Interviewer: A cysteine sits among the exposed strands of this site, with acidic residues nearby. The target is an ester cyclase from Oceanospirillaceae: MTEDNKKLVEQFIYHAWGKGRYHLVRQMIARDFLYHACQSMATNGIDVLIDEIDTLRKALGDFDLVIEDILGEGDRVISVMTLCGTFNKSVFGISPNQKAIGITCAITWQLQRGRVRHMNVMIDMANIQRQLAAA

The starting design is an 82-residue minibinder: SDDDDEDRRLVKKFGRPGAEPIRDFLALSDAEKRRVQRALLNETMRLMQAVQDAKKAGDPEAVEKAQRALGIVRKMLSEYQN

The two are predicted to dock like this:
């Protein structure tokens, strides 16, 4: 169960951020799927999540990622991943600088019956600003 | 640093094409597999920057060399994630 949940999260990350296979991502969510950015009062559906992922993948040239860690207990999973690319288009309200950038994010997940029910995405925005300032 | 030295070692061993690096990768523990992938991502970022630096310098041979190296490392990282 927990090992199956961790594998499902890994597959979700590779389909969504890794390959942009959004049709597979849509098949991996529960009927009542909800997504929100960390600390946000707003909740969103799958279409918003996919739009945000697609925007990010297009903003970073030669987009790539690794999963740093996946930990799980019961129906909950926590993942940490690092995304990278050449910062070519605006994203997060930040102007591009055409330099290599790494973005680390943590995601908390709730799984239900082999599907993703909730996601909460947390991005280290202060680290992004420090990379841009060092440029 | 020790981490930078380990990155260079792992990139040398796993960042080259062929069946041997893939076979060696599959034999690793989960923790070791993640460490290899982190080393390859760090090298990917280094090479992305090298491409941009070579473009700024107006050095097309350096651009081509960095782009070819980047392509190889990205291909291997993709292989390890399947």

How do they meet?

Designer: Binder helices 3 and 4 lie against those strands, with helix 3 covering that cysteine, target C84. Every structure and outcome here is a computed prediction, untested by experiment.

Interviewer: Would a variant with R74→K and L77→G, in helix 4, bind better or worse than the start?

Designer: Far worse, by prediction. Binder R74 forms salt bridges with target D62 and D64 and hydrogen-bonds to the F63 backbone, whereas this lysine only rests against D64. Glycine gives up leucine's contact with target V66 and may loosen the helix. Either edit could be responsible.

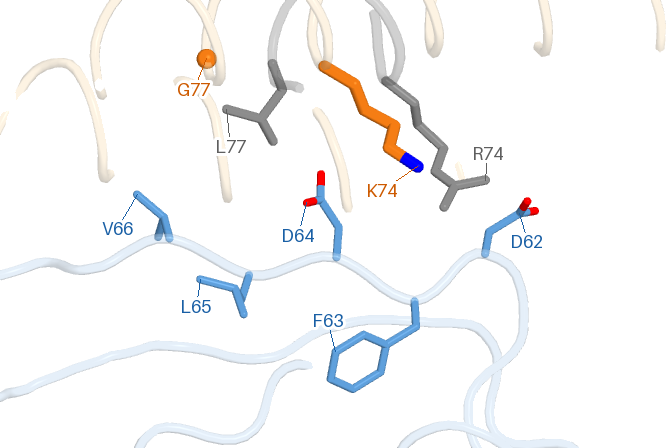
R74→K and L77→G near target D62, D64 and V66, with old side chains gray, new ones orange and target residues blue. These views use one predicted model apiece and draw its polar contacts as dashes; the text goes by what most predictions agree on, which may be fewer bonds.

Interviewer: How is binding affected by M45→A in helix 3 and Q81→M in helix 4?

Designer: Very negatively, in the model. Binder M45 lies against target C84 and G102, while Q81 touches target Y14 and hydrogen-bonds to the L65 backbone. The variant has no reliable placement, so I can only infer that alanine covers too little or that methionine's inability to donate that bond matters.

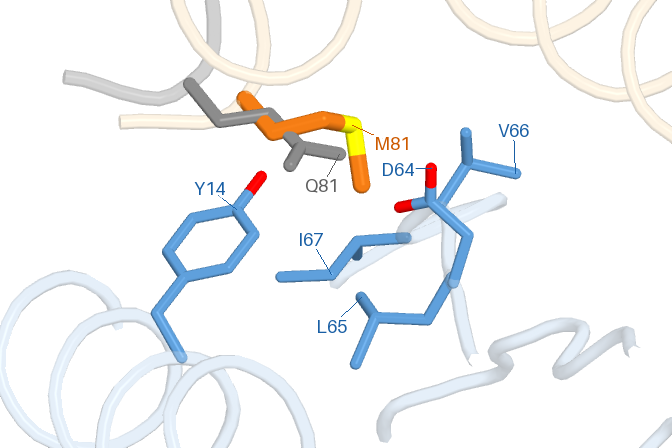
Q81→M near target Y14 and L65.

Interviewer: Do R34→I and Q37→K, in helix 3, lose or gain affinity?

Designer: They lose predicted affinity. Position 34 goes from grazing the target to touching its D69, and position 37 trades target V66 for E68 and a bond to the I67 backbone. Despite other new contacts, binder L41 loses target D64 and L65, which may outweigh the gains.

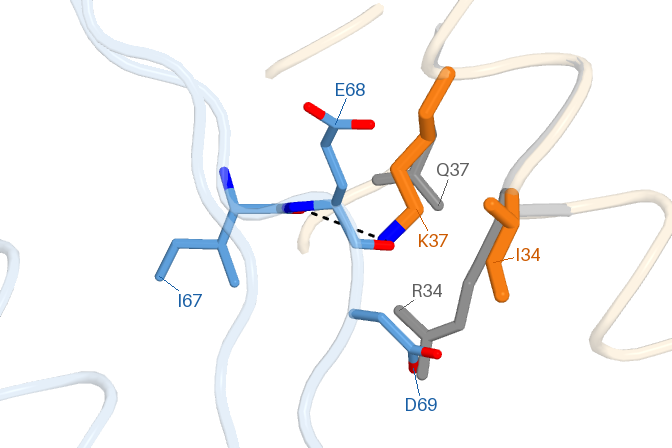
R34→I and Q37→K near target I67, E68 and D69.

Interviewer: Would R34→D with L41→W bind better or worse?

Designer: Far worse, the model says, with no dependable bound arrangement. Binder L41, in helix 3, nestles among target D64, L65, V66, T82 and C84, where tryptophan is probably too bulky. Aspartate at 34 might also be repelled by target E10 and E68.

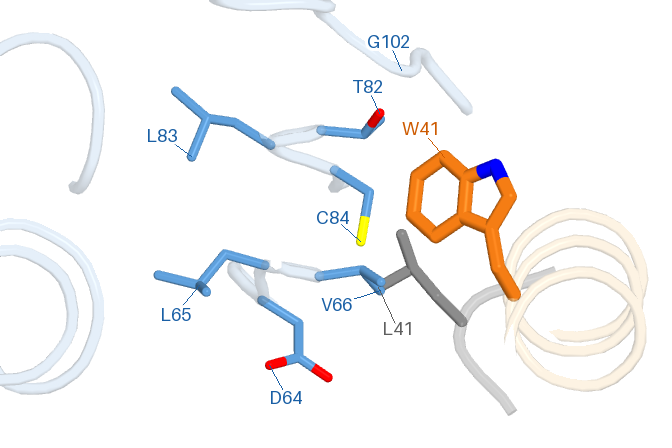
L41→W near target V66, T82 and C84.

Interviewer: What do R34→K and L41→Y do to binding?

Designer: They hurt predicted binding badly. Again no placement is trustworthy. Lysine preserves the charge at 34, so suspicion falls on an aromatic ring replacing the snug leucine, though neither edit is isolated.

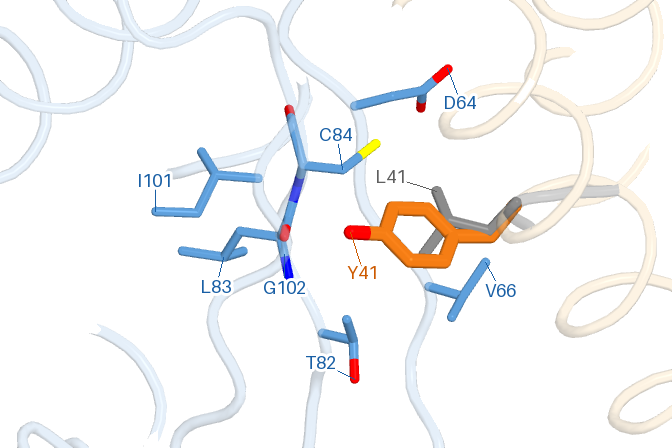
L41→Y near target D64, V66 and C84.

Interviewer: Is affinity lost or gained with Q37→H and Q49→R, in helix 3?

Designer: A large loss is predicted. Histidine keeps the contact with target V66, but arginine loses glutamine's hydrogen bond to the target A100 backbone. Binder M48 and Q52 also come away from target C84 and T86, respectively, suggesting that this end of the helix sits less well.

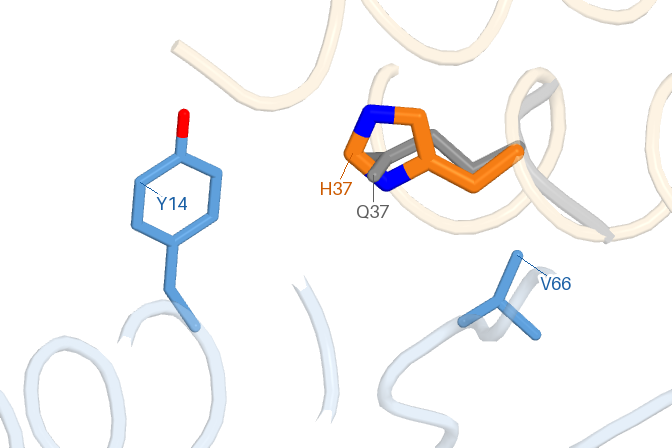
Q37→H near target Y14 and V66.

Interviewer: Would M45→I with M48→I, in the same helix, bind better or worse?

Designer: Better, by prediction, and both enter the working design. Binder I45 keeps target C84 but releases G102. Binder I48 keeps target D62 and G85 and exchanges C84 for T86 and A100, while binder Q49 adds packing against A100. Isoleucine is less flexible than methionine and may suit this shallow surface, although the edits share the credit.

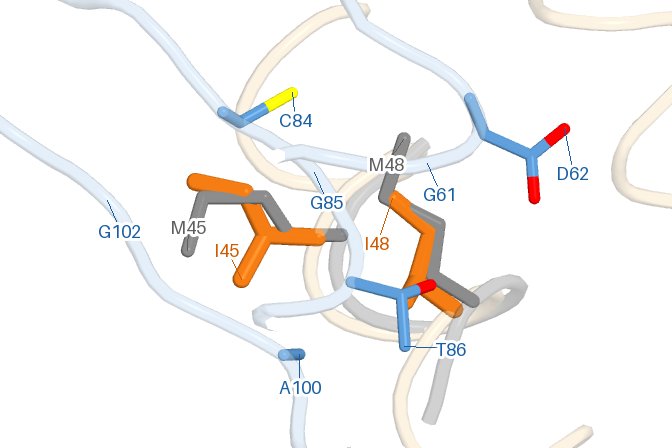
M45→I and M48→I near target C84, G85, T86 and A100.

Interviewer: How does binding respond to L41→A and Q49→H?

Designer: Very negatively in the prediction, which finds no convincing placement. Alanine presumably leaves leucine's space beside target V66 and T82 unfilled, and histidine may not reproduce glutamine's bond to the target A100 backbone.

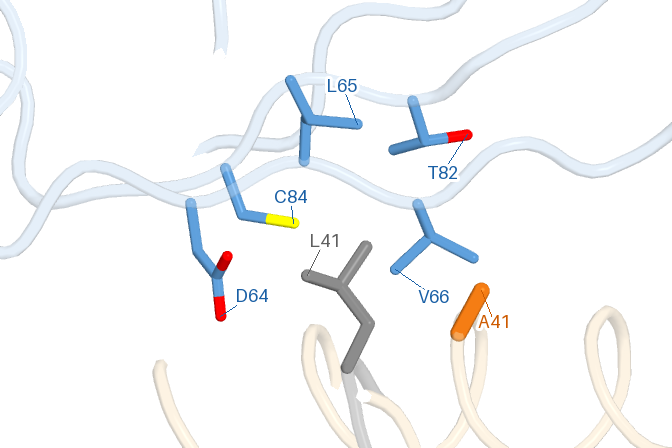
L41→A near target V66, T82 and C84.

Interviewer: Does I48→R with Q67→K lose or gain affinity?

Designer: It loses a great deal of computed affinity. Arginine bonds to the target D62 backbone and pairs with D64, but lacks isoleucine's contact with T86. Binder Q49 loses its backbone bond, and binder Q37 and R38 leave target V66 and E68. The new polar contacts apparently don't compensate. Binder position 67, in helix 4, makes no lasting contact either way.

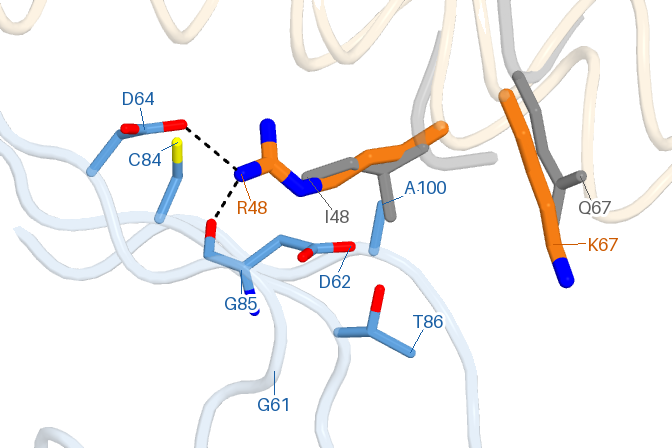
I48→R and Q67→K, with target D62, D64, T86 and A100.

Interviewer: Would Q49→M with R74→K bind better or worse than the working design?

Designer: Far worse, as modelled. Methionine cannot donate the hydrogen bond to target A100 and only brushes it. Lysine retains target D62 but loses arginine's links to F63 and D64, and binder I48 slips off target T86. With both helices affected, the blame can't be divided.

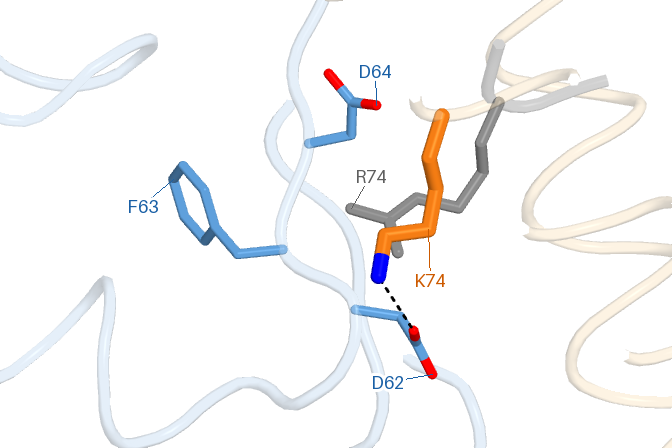
R74→K near target D62, F63 and D64.

Interviewer: How is binding affected by T44→I in helix 3 and S78→D in helix 4?

Designer: Positively, in the model, and both are carried forward. Serine hardly reaches target K19, whereas aspartate forms a salt bridge with it. Isoleucine only skims target D64 and C84, but generally favors a helix more than threonine does. Binder K56 also stops crowding the like-charged target K99. Any of these could offset the packing lost at target D62 and E68.

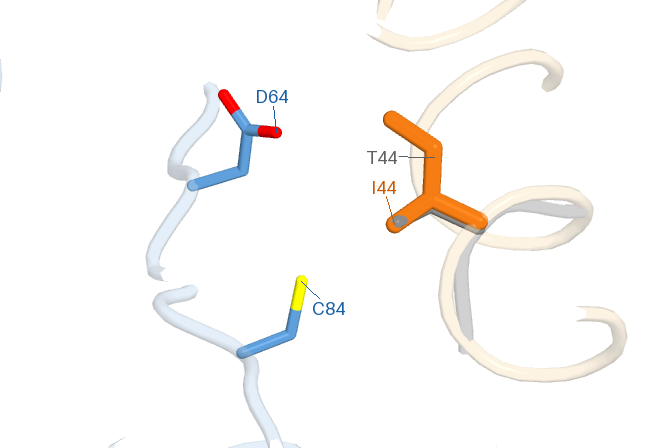
T44→I near target D64 and C84.

Interviewer: Do R34→K and L41→M lose or gain affinity?

Designer: Predicted affinity falls sharply. The binder shifts, and position 34 swaps its current salt bridge with target E10 for one with D69. Methionine touches target E68 and T82, abandoning most of leucine's neighbors. Leucine's branched shape may help hold the helix in register.

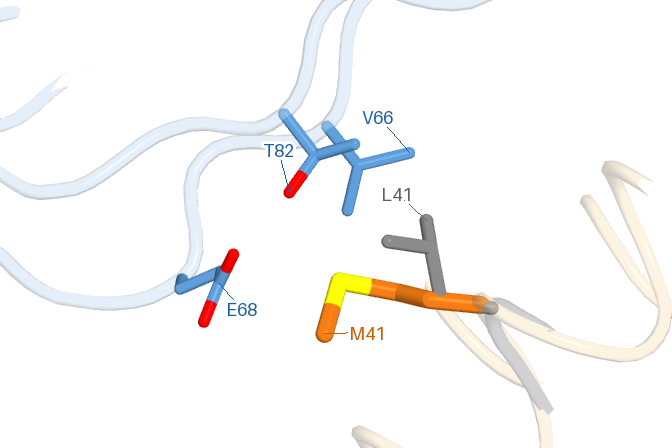
L41→M near target V66, E68 and T82.

Interviewer: Would I48→M with Q52→M, in helix 3, bind better or worse?

Designer: Worse, by prediction. Both positions lose target T86, with M48 picking up target D62 and M52 moving to target Q98. Binder Q49 also loses its packing against target A100. Uncovering T86 is a plausible cost.

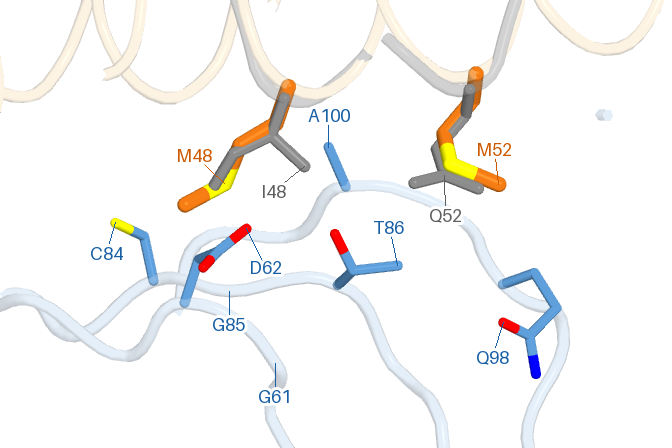
I48→M and Q52→M near target D62, T86 and Q98.

Interviewer: What happens to binding with R74→K and Q81→K?

Designer: It improves in the model, and both join the working design. Binder K74 gives up the salt bridge to target D62, but bonds to the D62 and F63 backbones and pairs with D64. Binder K81 keeps glutamine's contacts with target Y14 and L65 and adds its own bridge to D64. Binder I48 and L70 also gain contact with target D62. Since K74 appears in the earlier losing variants too, its value seems to depend on its company.

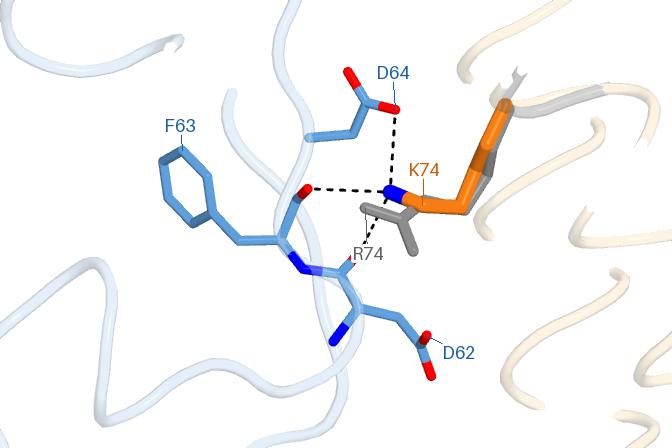
R74→K beside target D62, F63 and D64.

Interviewer: Is affinity lost or gained with L41→N and I44→T?

Designer: Much of the predicted affinity is lost. Asparagine keeps only target V66 from leucine's neighbors, and binder L77 loses that valine. Position 44 stays marginal. Asparagine is roughly leucine's size, so its polarity is the likely problem, though the reversal at 44 may contribute.

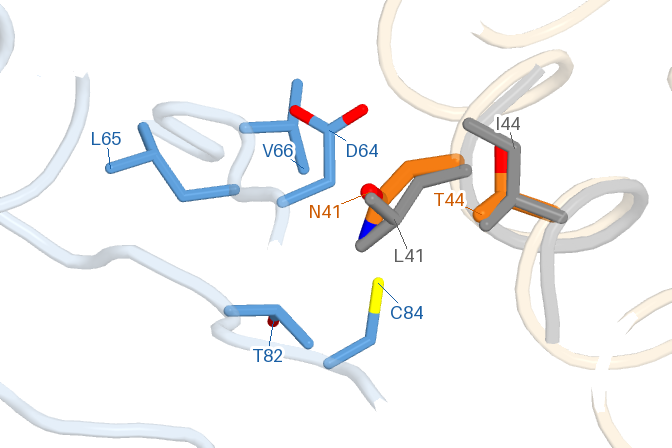
L41→N and I44→T near target D64, V66 and C84.

Interviewer: Would R38→K in helix 3 with L77→V bind better or worse?

Designer: Worse, as computed. Lysine keeps arginine's contact with target E68 and adds a salt bridge, but the shorter valine scarcely reaches target V66. Losing leucine's hydrophobic contact may cost more than an exposed charge pair returns.

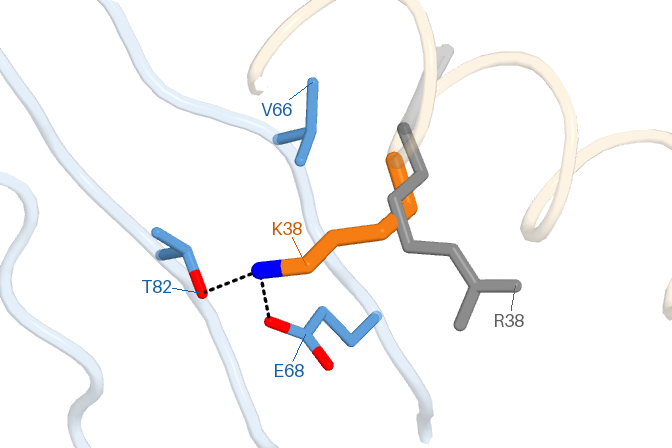
R38→K near target V66, E68 and T82.

Interviewer: Which design comes out best overall?

Designer: The one carrying T44→I, M45→I, M48→I, R74→K, S78→D and Q81→K, predicted to bind far better than the start: SDDDDEDRRLVKKFGRPGAEPIRDFLALSDAEKRRVQRALLNEIIRLIQAVQDAKKAGDPEAVEKAQRALGIVKKMLDEYKN

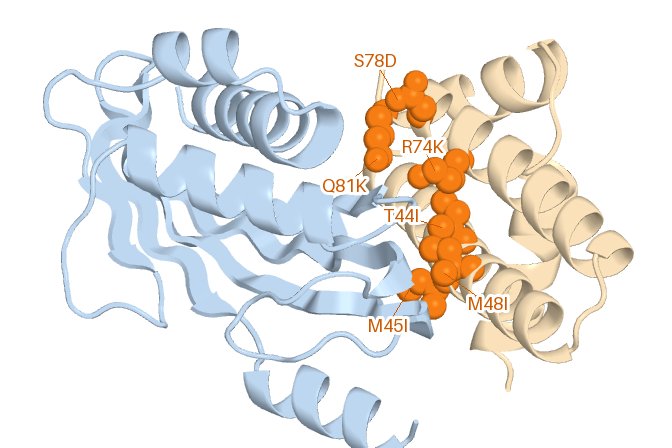
The final complex, with the target pale blue, the binder pale orange and side chains that differ from the start as orange spheres.

Interviewer: What does this target want from a binder?

Designer: The predictions favor a closely fitted hydrophobic center: binder L41 among target V66, T82 and C84, binder L77 on V66, and isoleucines at 45 and 48 along target C84 to T86. Around it, they favor glutamines at binder 37, 49 and 52, meeting target V66, the A100 backbone and T86, respectively. On helix 4 they favor complementary charges, with lysines at 74 and 81 together facing target D64, and aspartate at 78 facing target K19.

The edits come in pairs, so each single preference is an inference. Still, the predictions argue against making binder 41 aromatic, tiny, polar or more flexible, against shortening 77, and against giving up the backbone bond at 49. They also discourage adding a salt bridge at the expense of the central packing.